# Mutating an antibody Fv against a Neisseriaceae cupin domain protein

The target was a cupin domain protein from Neisseriaceae. Its modelled binding site spanned several β-strands and adjoining loops, a surface of mixed charged, polar and nonpolar side chains.

Target sequence: MKNIKIQLFAILISLSAAAAPAAETAQGTGKVFEGENYTVIRETLPKGKEIPRHNHPGHTLLVTQTKGRSVFLFDGGKRQELRPGSVLKADGSEYVAIKITADSEFVIVLVKDGAR

Starting Fv: VH: QVQLVESGGGVVRPGRSLRLSCAASGFTFSSYDMNWVRQAPGKGLEWVAYIRSNRSKKYYRDSVKGRFTISRDDSKNTLYLQMNSLRTEDTAVYYCARLSPMPLPDGVNVVSIEVWGLGTTVTVSS VL: DIVMTQSPLSLSVTPGEPASISCRSSQSVQLLKDYSDLDWYLQKPGHSPQLLIYLASHRASGVPDRFSGSGSGTEYTLKISRVEAEDVGVYYCMQTFQPRYTFGQGTKLEIK

Antibody residues are marked HC (heavy chain) or LC (light chain) and numbered sequentially along each chain; unmarked residues belong to the target. All structures and outcomes were computed, and none was confirmed by experiment. Each design was made from, and compared with, the best one so far, called the template.

## 1. HC V111→L

HC V111, in CDR-H3, rested against Y95. With leucine there, predicted binding was about the same, and the template stayed. Leucine kept the contact, and HC Y50 gained a hydrogen bond to Y95. There seemed to be room for an extra carbon, but little reward for it.

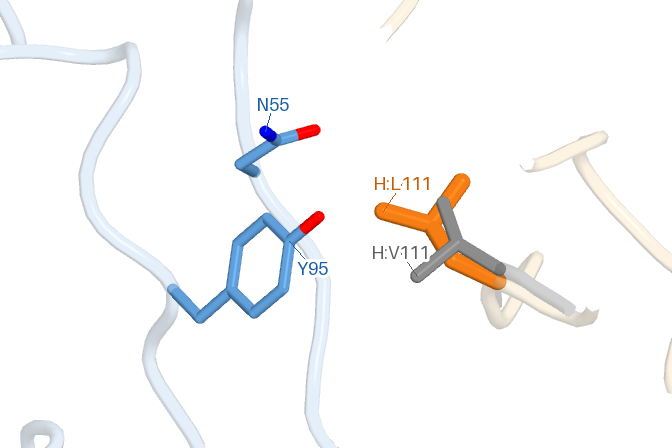
HC V111→L is shown near N55 and Y95, with the old side chain gray, the new one orange and target residues blue. In every panel, a dashed line is a polar contact in that particular model; a bond that most other predictions lack is treated as absent in the text.

## 2. LC D37→E

LC D37, in CDR-L1, had no consistent contact with the target. Glutamate was predicted to boost binding, and this design became the template. LC E37 lay against R53, as LC L31 now did, while LC L32 lost its contact with P52. The extra methylene probably let the acid reach the positively charged arginine, although no salt bridge was seen.

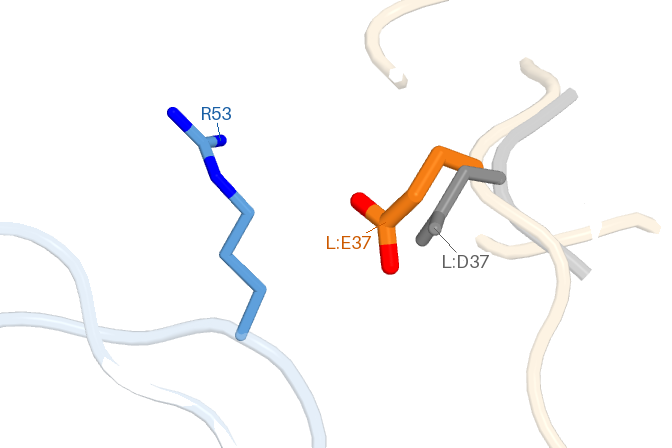
LC D37→E is shown beside R53.

## 3. HC D106→F and HC V111→S

In CDR-H3, HC D106 formed a salt bridge with K49, and HC V111 touched Y95. Replacing both left predicted binding essentially unchanged, so neither mutation was kept. Phenylalanine traded the salt bridge for nonpolar contact with I51, and serine still met Y95. Both positions looked tolerant, though opposing effects could have cancelled.

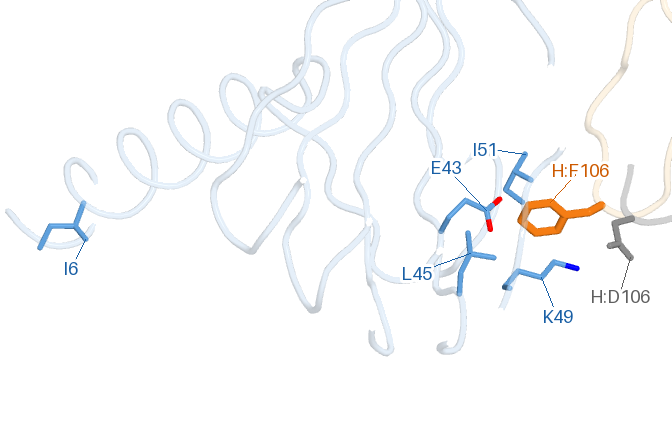
HC D106→F is shown with target residues including K49 and I51.

## 4. LC Y35→R

The ring of LC Y35, in CDR-L1, lay against E50 and P52. Arginine was predicted to destabilize the complex severely and was dropped. The Fv could not be placed reliably, so there were no new contacts to interpret. A positive charge might seem suited to E50, but a flexible arginine was probably a poor substitute for an aromatic face against proline.

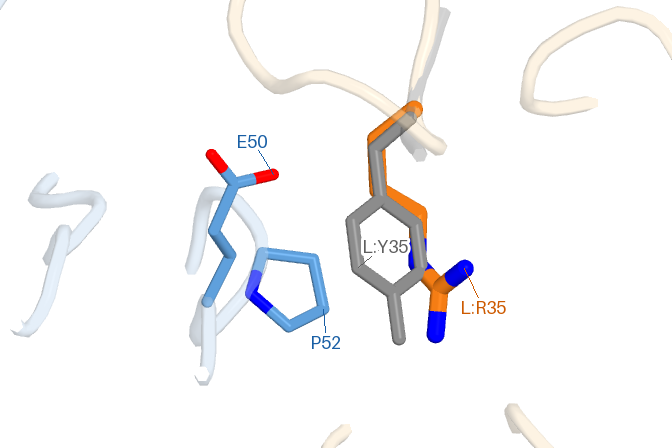
LC Y35→R is shown with E50 and P52.

## 5. HC D33→E and HC S56→G

HC D33, in CDR-H1, hydrogen-bonded to Y95, while HC S56, in CDR-H2, only grazed D91 and S93. The pair underperformed in silico and was discarded. Glutamate bonded to both N55 and Y95, and glycine made no lasting contact. The Fv also shifted: HC R52 gained a salt bridge with D75, but HC N54 lost its hydrogen bonds to D91 and S93, and HC V108 left H54. The losses may have outweighed the gains, though neither mutation could be blamed alone.

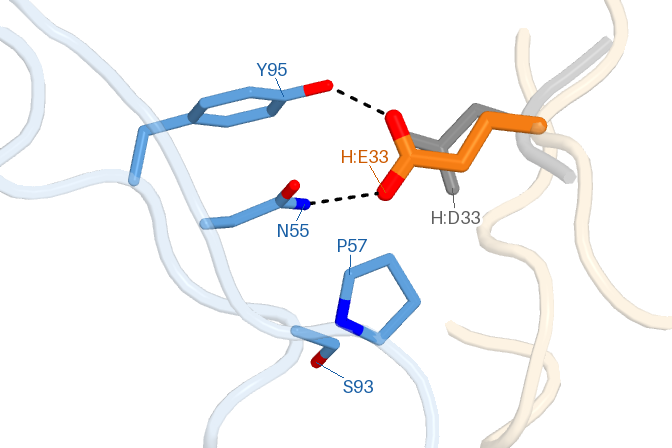
HC D33→E is shown with N55, P57, S93 and Y95.

## 6. HC S31→N and LC L32→Y

HC S31, in CDR-H1, brushed P57, and LC L32, in CDR-L1, sat against E50, A97 and K99. This design roughly matched the template in silico and was not adopted. Asparagine remained peripheral, while tyrosine kept leucine's partners and added I98. Elsewhere, HC R52 switched its salt bridge from E94 to D75, and LC D34 lost its backbone hydrogen bond to E50. Gains and losses perhaps balanced.

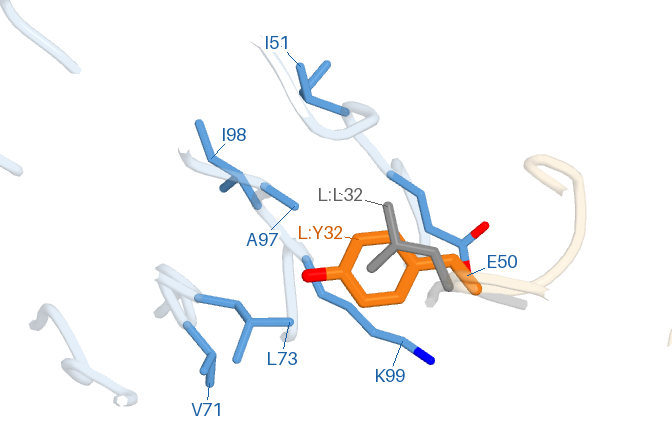
LC L32→Y is shown with neighbours including E50, A97, I98 and K99.

## 7. HC R52→H

HC R52, in CDR-H2, lay along S93 and E94 and formed a salt bridge with the latter. The histidine design was predicted to bind far more weakly, so arginine stayed. Histidine still touched both residues, but the bridge was gone, and HC K57 came close to the like-charged K78. Shorter and mostly neutral, histidine probably could not complement this acidic patch.

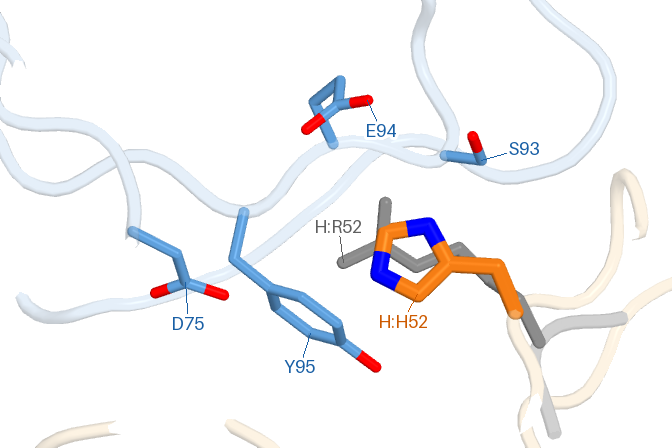
HC R52→H is shown with D75, S93, E94 and Y95.

## 8. HC D106→L

Here leucine replaced HC D106, the salt-bridge partner of K49. Predicted binding hardly moved, and the template was retained. Leucine only skimmed K49 and E50, suggesting that the bridge had contributed little, as is common for ion pairs that must compete with water.

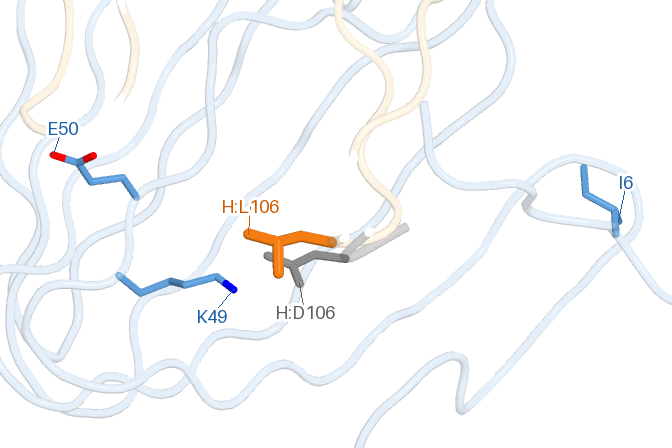
HC D106→L is shown with I6, K49 and E50.

## 9. HC D106→F

Phenylalanine again replaced the aspartate paired with K49, this time as the sole mutation. The complex was predicted to be about as stable as before, and the template stood. The ring found no regular partner, so the I51 contact of design 3 did not recur. Neither charge nor bulk seemed to matter much here.

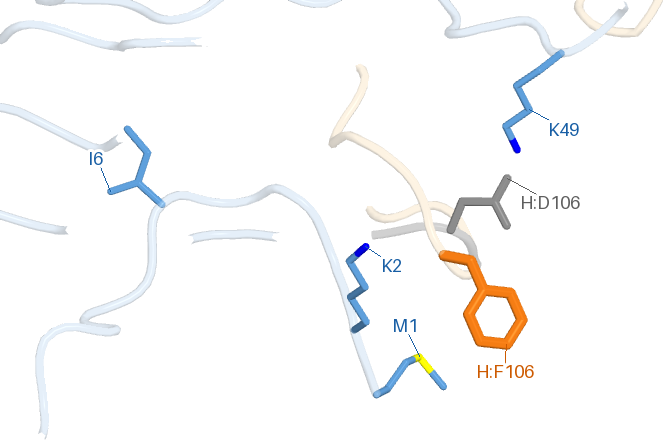
HC D106→F is shown with M1, K2, I6 and K49.

## 10. HC S53→Y

HC S53, in CDR-H2, made only glancing contact with P57. With tyrosine, the Fv was predicted to bind more tightly, and it became the template. The new side chain settled against P57 and S93 and hydrogen-bonded to the G58 backbone. HC R52 gained a bond to the S93 backbone, while HC N54 lost its bond to D91. Tyrosine probably helped by spanning two target loops, offering a ring for packing and a hydroxyl for hydrogen bonding.

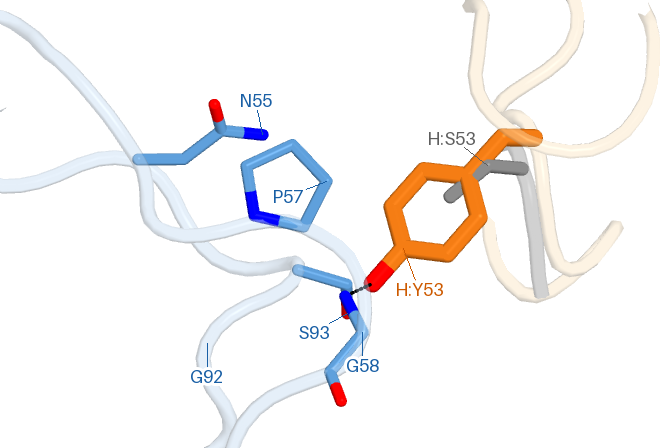
HC S53→Y is shown with N55, P57, G58, G92 and S93.

## 11. LC K33→Y

LC K33, in CDR-L1, leaned on E50 and hydrogen-bonded to it through its own backbone. Tyrosine made no appreciable difference in silico and was not carried forward. The packing against E50 disappeared, but the backbone bond survived, and LC L32 picked up A97. The main chain may have mattered more here than the side chain.

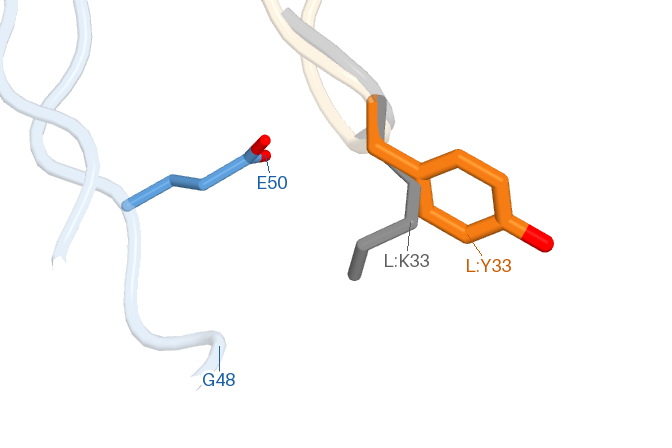
LC K33→Y is shown with G48 and E50.

## 12. HC L104→H and HC E114→G

Within CDR-H3, HC L104 touched P52, whereas HC E114 had no persistent target contact. Together the mutations were predicted to stabilize the complex, and both entered the template. Histidine stayed on P52, and glycine remained out of contact. The gains lay elsewhere: HC N109 hydrogen-bonded to N55, including backbone to backbone, and LC L32 met A97. The loop may have settled differently, but the two mutations' contributions could not be separated.

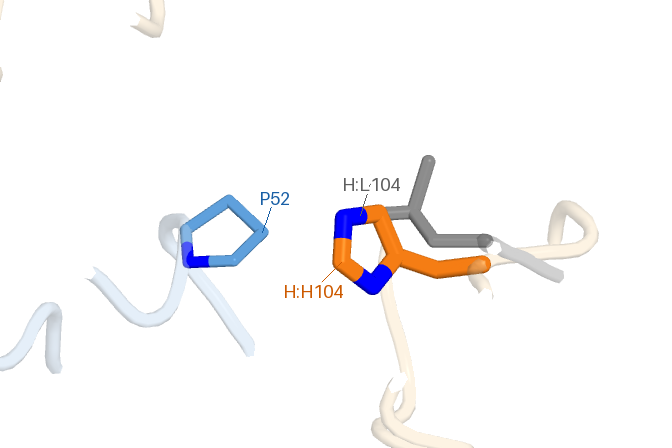
HC L104→H is shown beside P52.

## 13. HC Y53→G and HC L99→F

HC Y53 engaged P57, G58 and S93, while HC L99, in CDR-H3, just reached Y95. The combination was predicted to diminish binding and was set aside. Glycine lost all the tyrosine's contacts, HC R52 lost its bond to the S93 backbone, and phenylalanine still only grazed Y95. Given design 10, removing the tyrosine was the likelier cause, although a cost from phenylalanine could not be excluded.

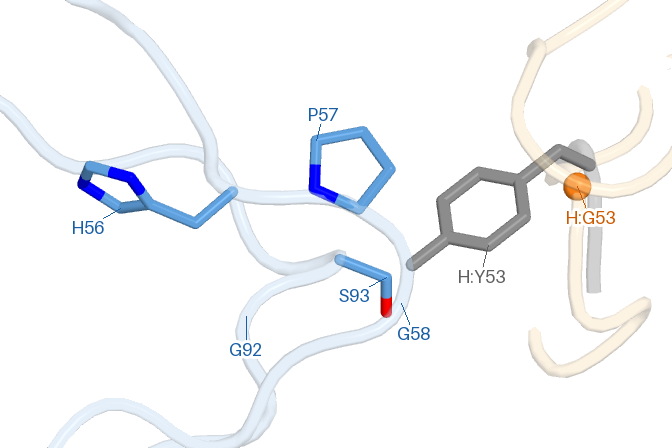
HC Y53→G is shown with H56, P57, G58, G92 and S93.

## 14. LC T96→E

LC T96, in CDR-L3, lightly touched R53. The glutamate design performed on a par with the template in silico, so threonine remained. Contact with R53 was still marginal, and the added charge was presumably too poorly placed to pair with it.

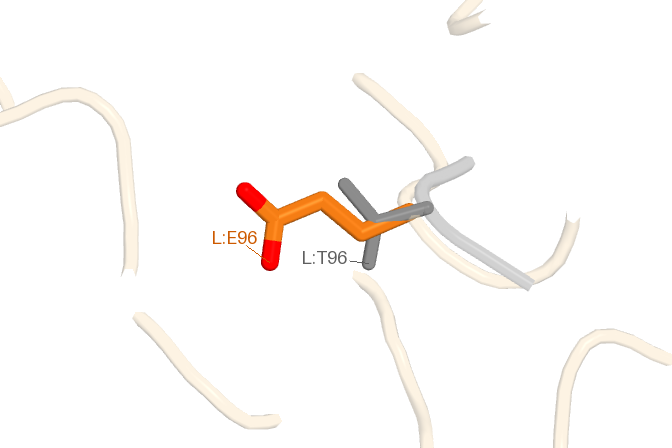
LC T96→E is shown, with no target residue near enough to draw.

## 15. LC F97→L

LC F97, also in CDR-L3, made no sustained contact with the target. Leucine had little effect on predicted binding and was not kept. It merely brushed D75, consistent with a position at the fringe of the interface.

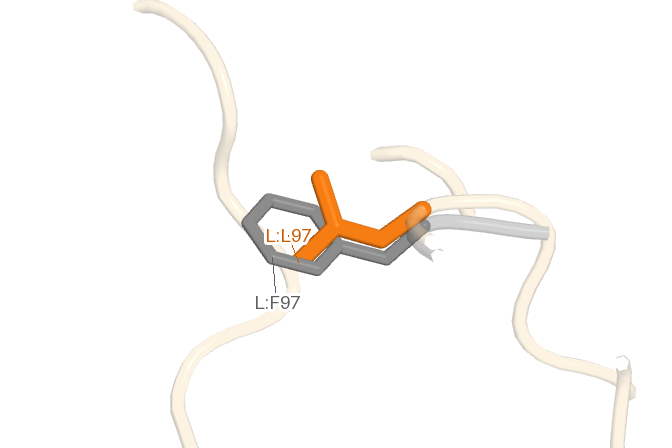
LC F97→L is shown without target residues, none being close enough.

## 16. LC L31→D

LC L31, in CDR-L1, nestled against R53 and A97. Aspartate underperformed drastically in silico, and leucine was retained. No dependable arrangement of the complex emerged, so new contacts could not explain the result. Plausibly, a short, strongly hydrated acid could not replace leucine's nonpolar packing, even with an arginine nearby.

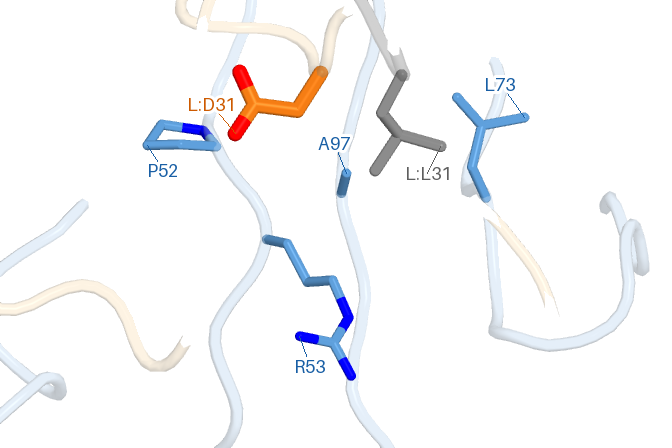
LC L31→D is shown with P52, R53, L73 and A97.

## 17. HC R52→Q and HC N109→G

HC R52 paired with E94 and bonded to the S93 backbone, while HC N109 hydrogen-bonded to N55. The double mutant was predicted to bind more weakly and did not replace the template. Glutamine kept the S93 bond but lost the salt bridge and the packing. Glycine only skimmed R53, H54 and N55. Either loss could have mattered, though the missing positive charge echoed design 7.

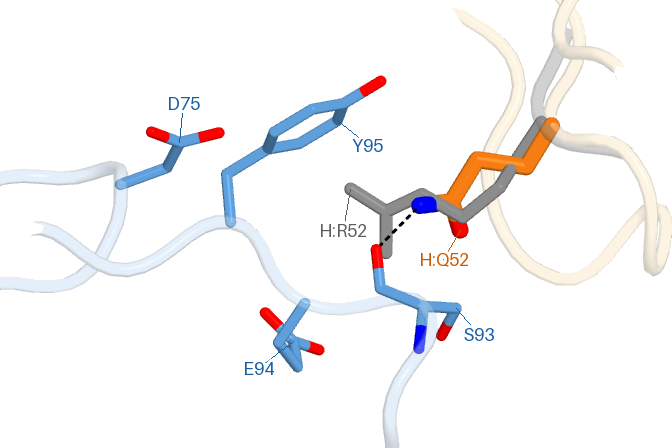
HC R52→Q is shown with D75, S93, E94 and Y95.

## The best design and what the target favored

Design 12 was the best overall, carrying LC D37→E, HC S53→Y, HC L104→H and HC E114→G. It outperformed the starting Fv in silico by a wide margin, and its interface was predicted with confidence.

Final Fv: VH: QVQLVESGGGVVRPGRSLRLSCAASGFTFSSYDMNWVRQAPGKGLEWVAYIRYNRSKKYYRDSVKGRFTISRDDSKNTLYLQMNSLRTEDTAVYYCARLSPMPHPDGVNVVSIGVWGLGTTVTVSS VL: DIVMTQSPLSLSVTPGEPASISCRSSQSVQLLKDYSELDWYLQKPGHSPQLLIYLASHRASGVPDRFSGSGSGTEYTLKISRVEAEDVGVYYCMQTFQPRYTFGQGTKLEIK

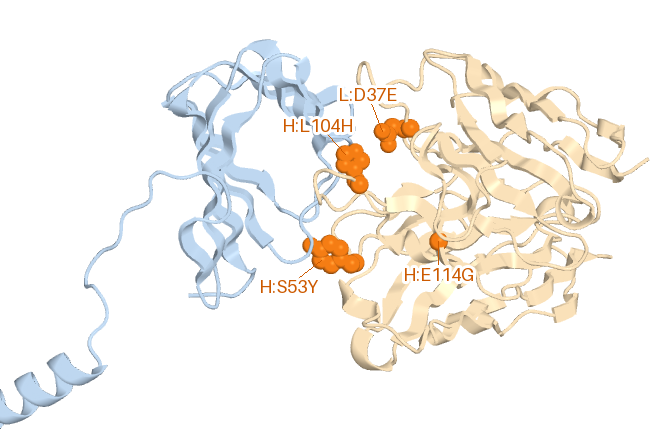
The whole final complex is shown with the target pale blue, the Fv pale orange and side chains that differ from the start as orange spheres.

Around E50, P52, R53 and A97, the predictions favored close packing by CDR-L1: a nonpolar side chain at LC 31, an aromatic ring at LC 35, and glutamate rather than aspartate at LC 37 to reach R53. In CDR-H2, they favored arginine at HC 52 to pair with E94, and tyrosine at HC 53 to span P57 and S93 and bond to the G58 backbone. In CDR-H3, HC H104 and HC G114 were favored as a pair, with HC N109 hydrogen-bonding to N55. HC D33 retained its bond to Y95, though its importance was never tested alone.

The substitutions tried at HC 31, HC 106, HC 111, LC 32, LC 33, LC 96 and LC 97, some only in pairs, made little predicted difference. The predictions argued most strongly against giving up the arginine at HC 52, and against trading the packing of LC L31 or LC Y35 for a charge, even when the target offered an opposite charge close by.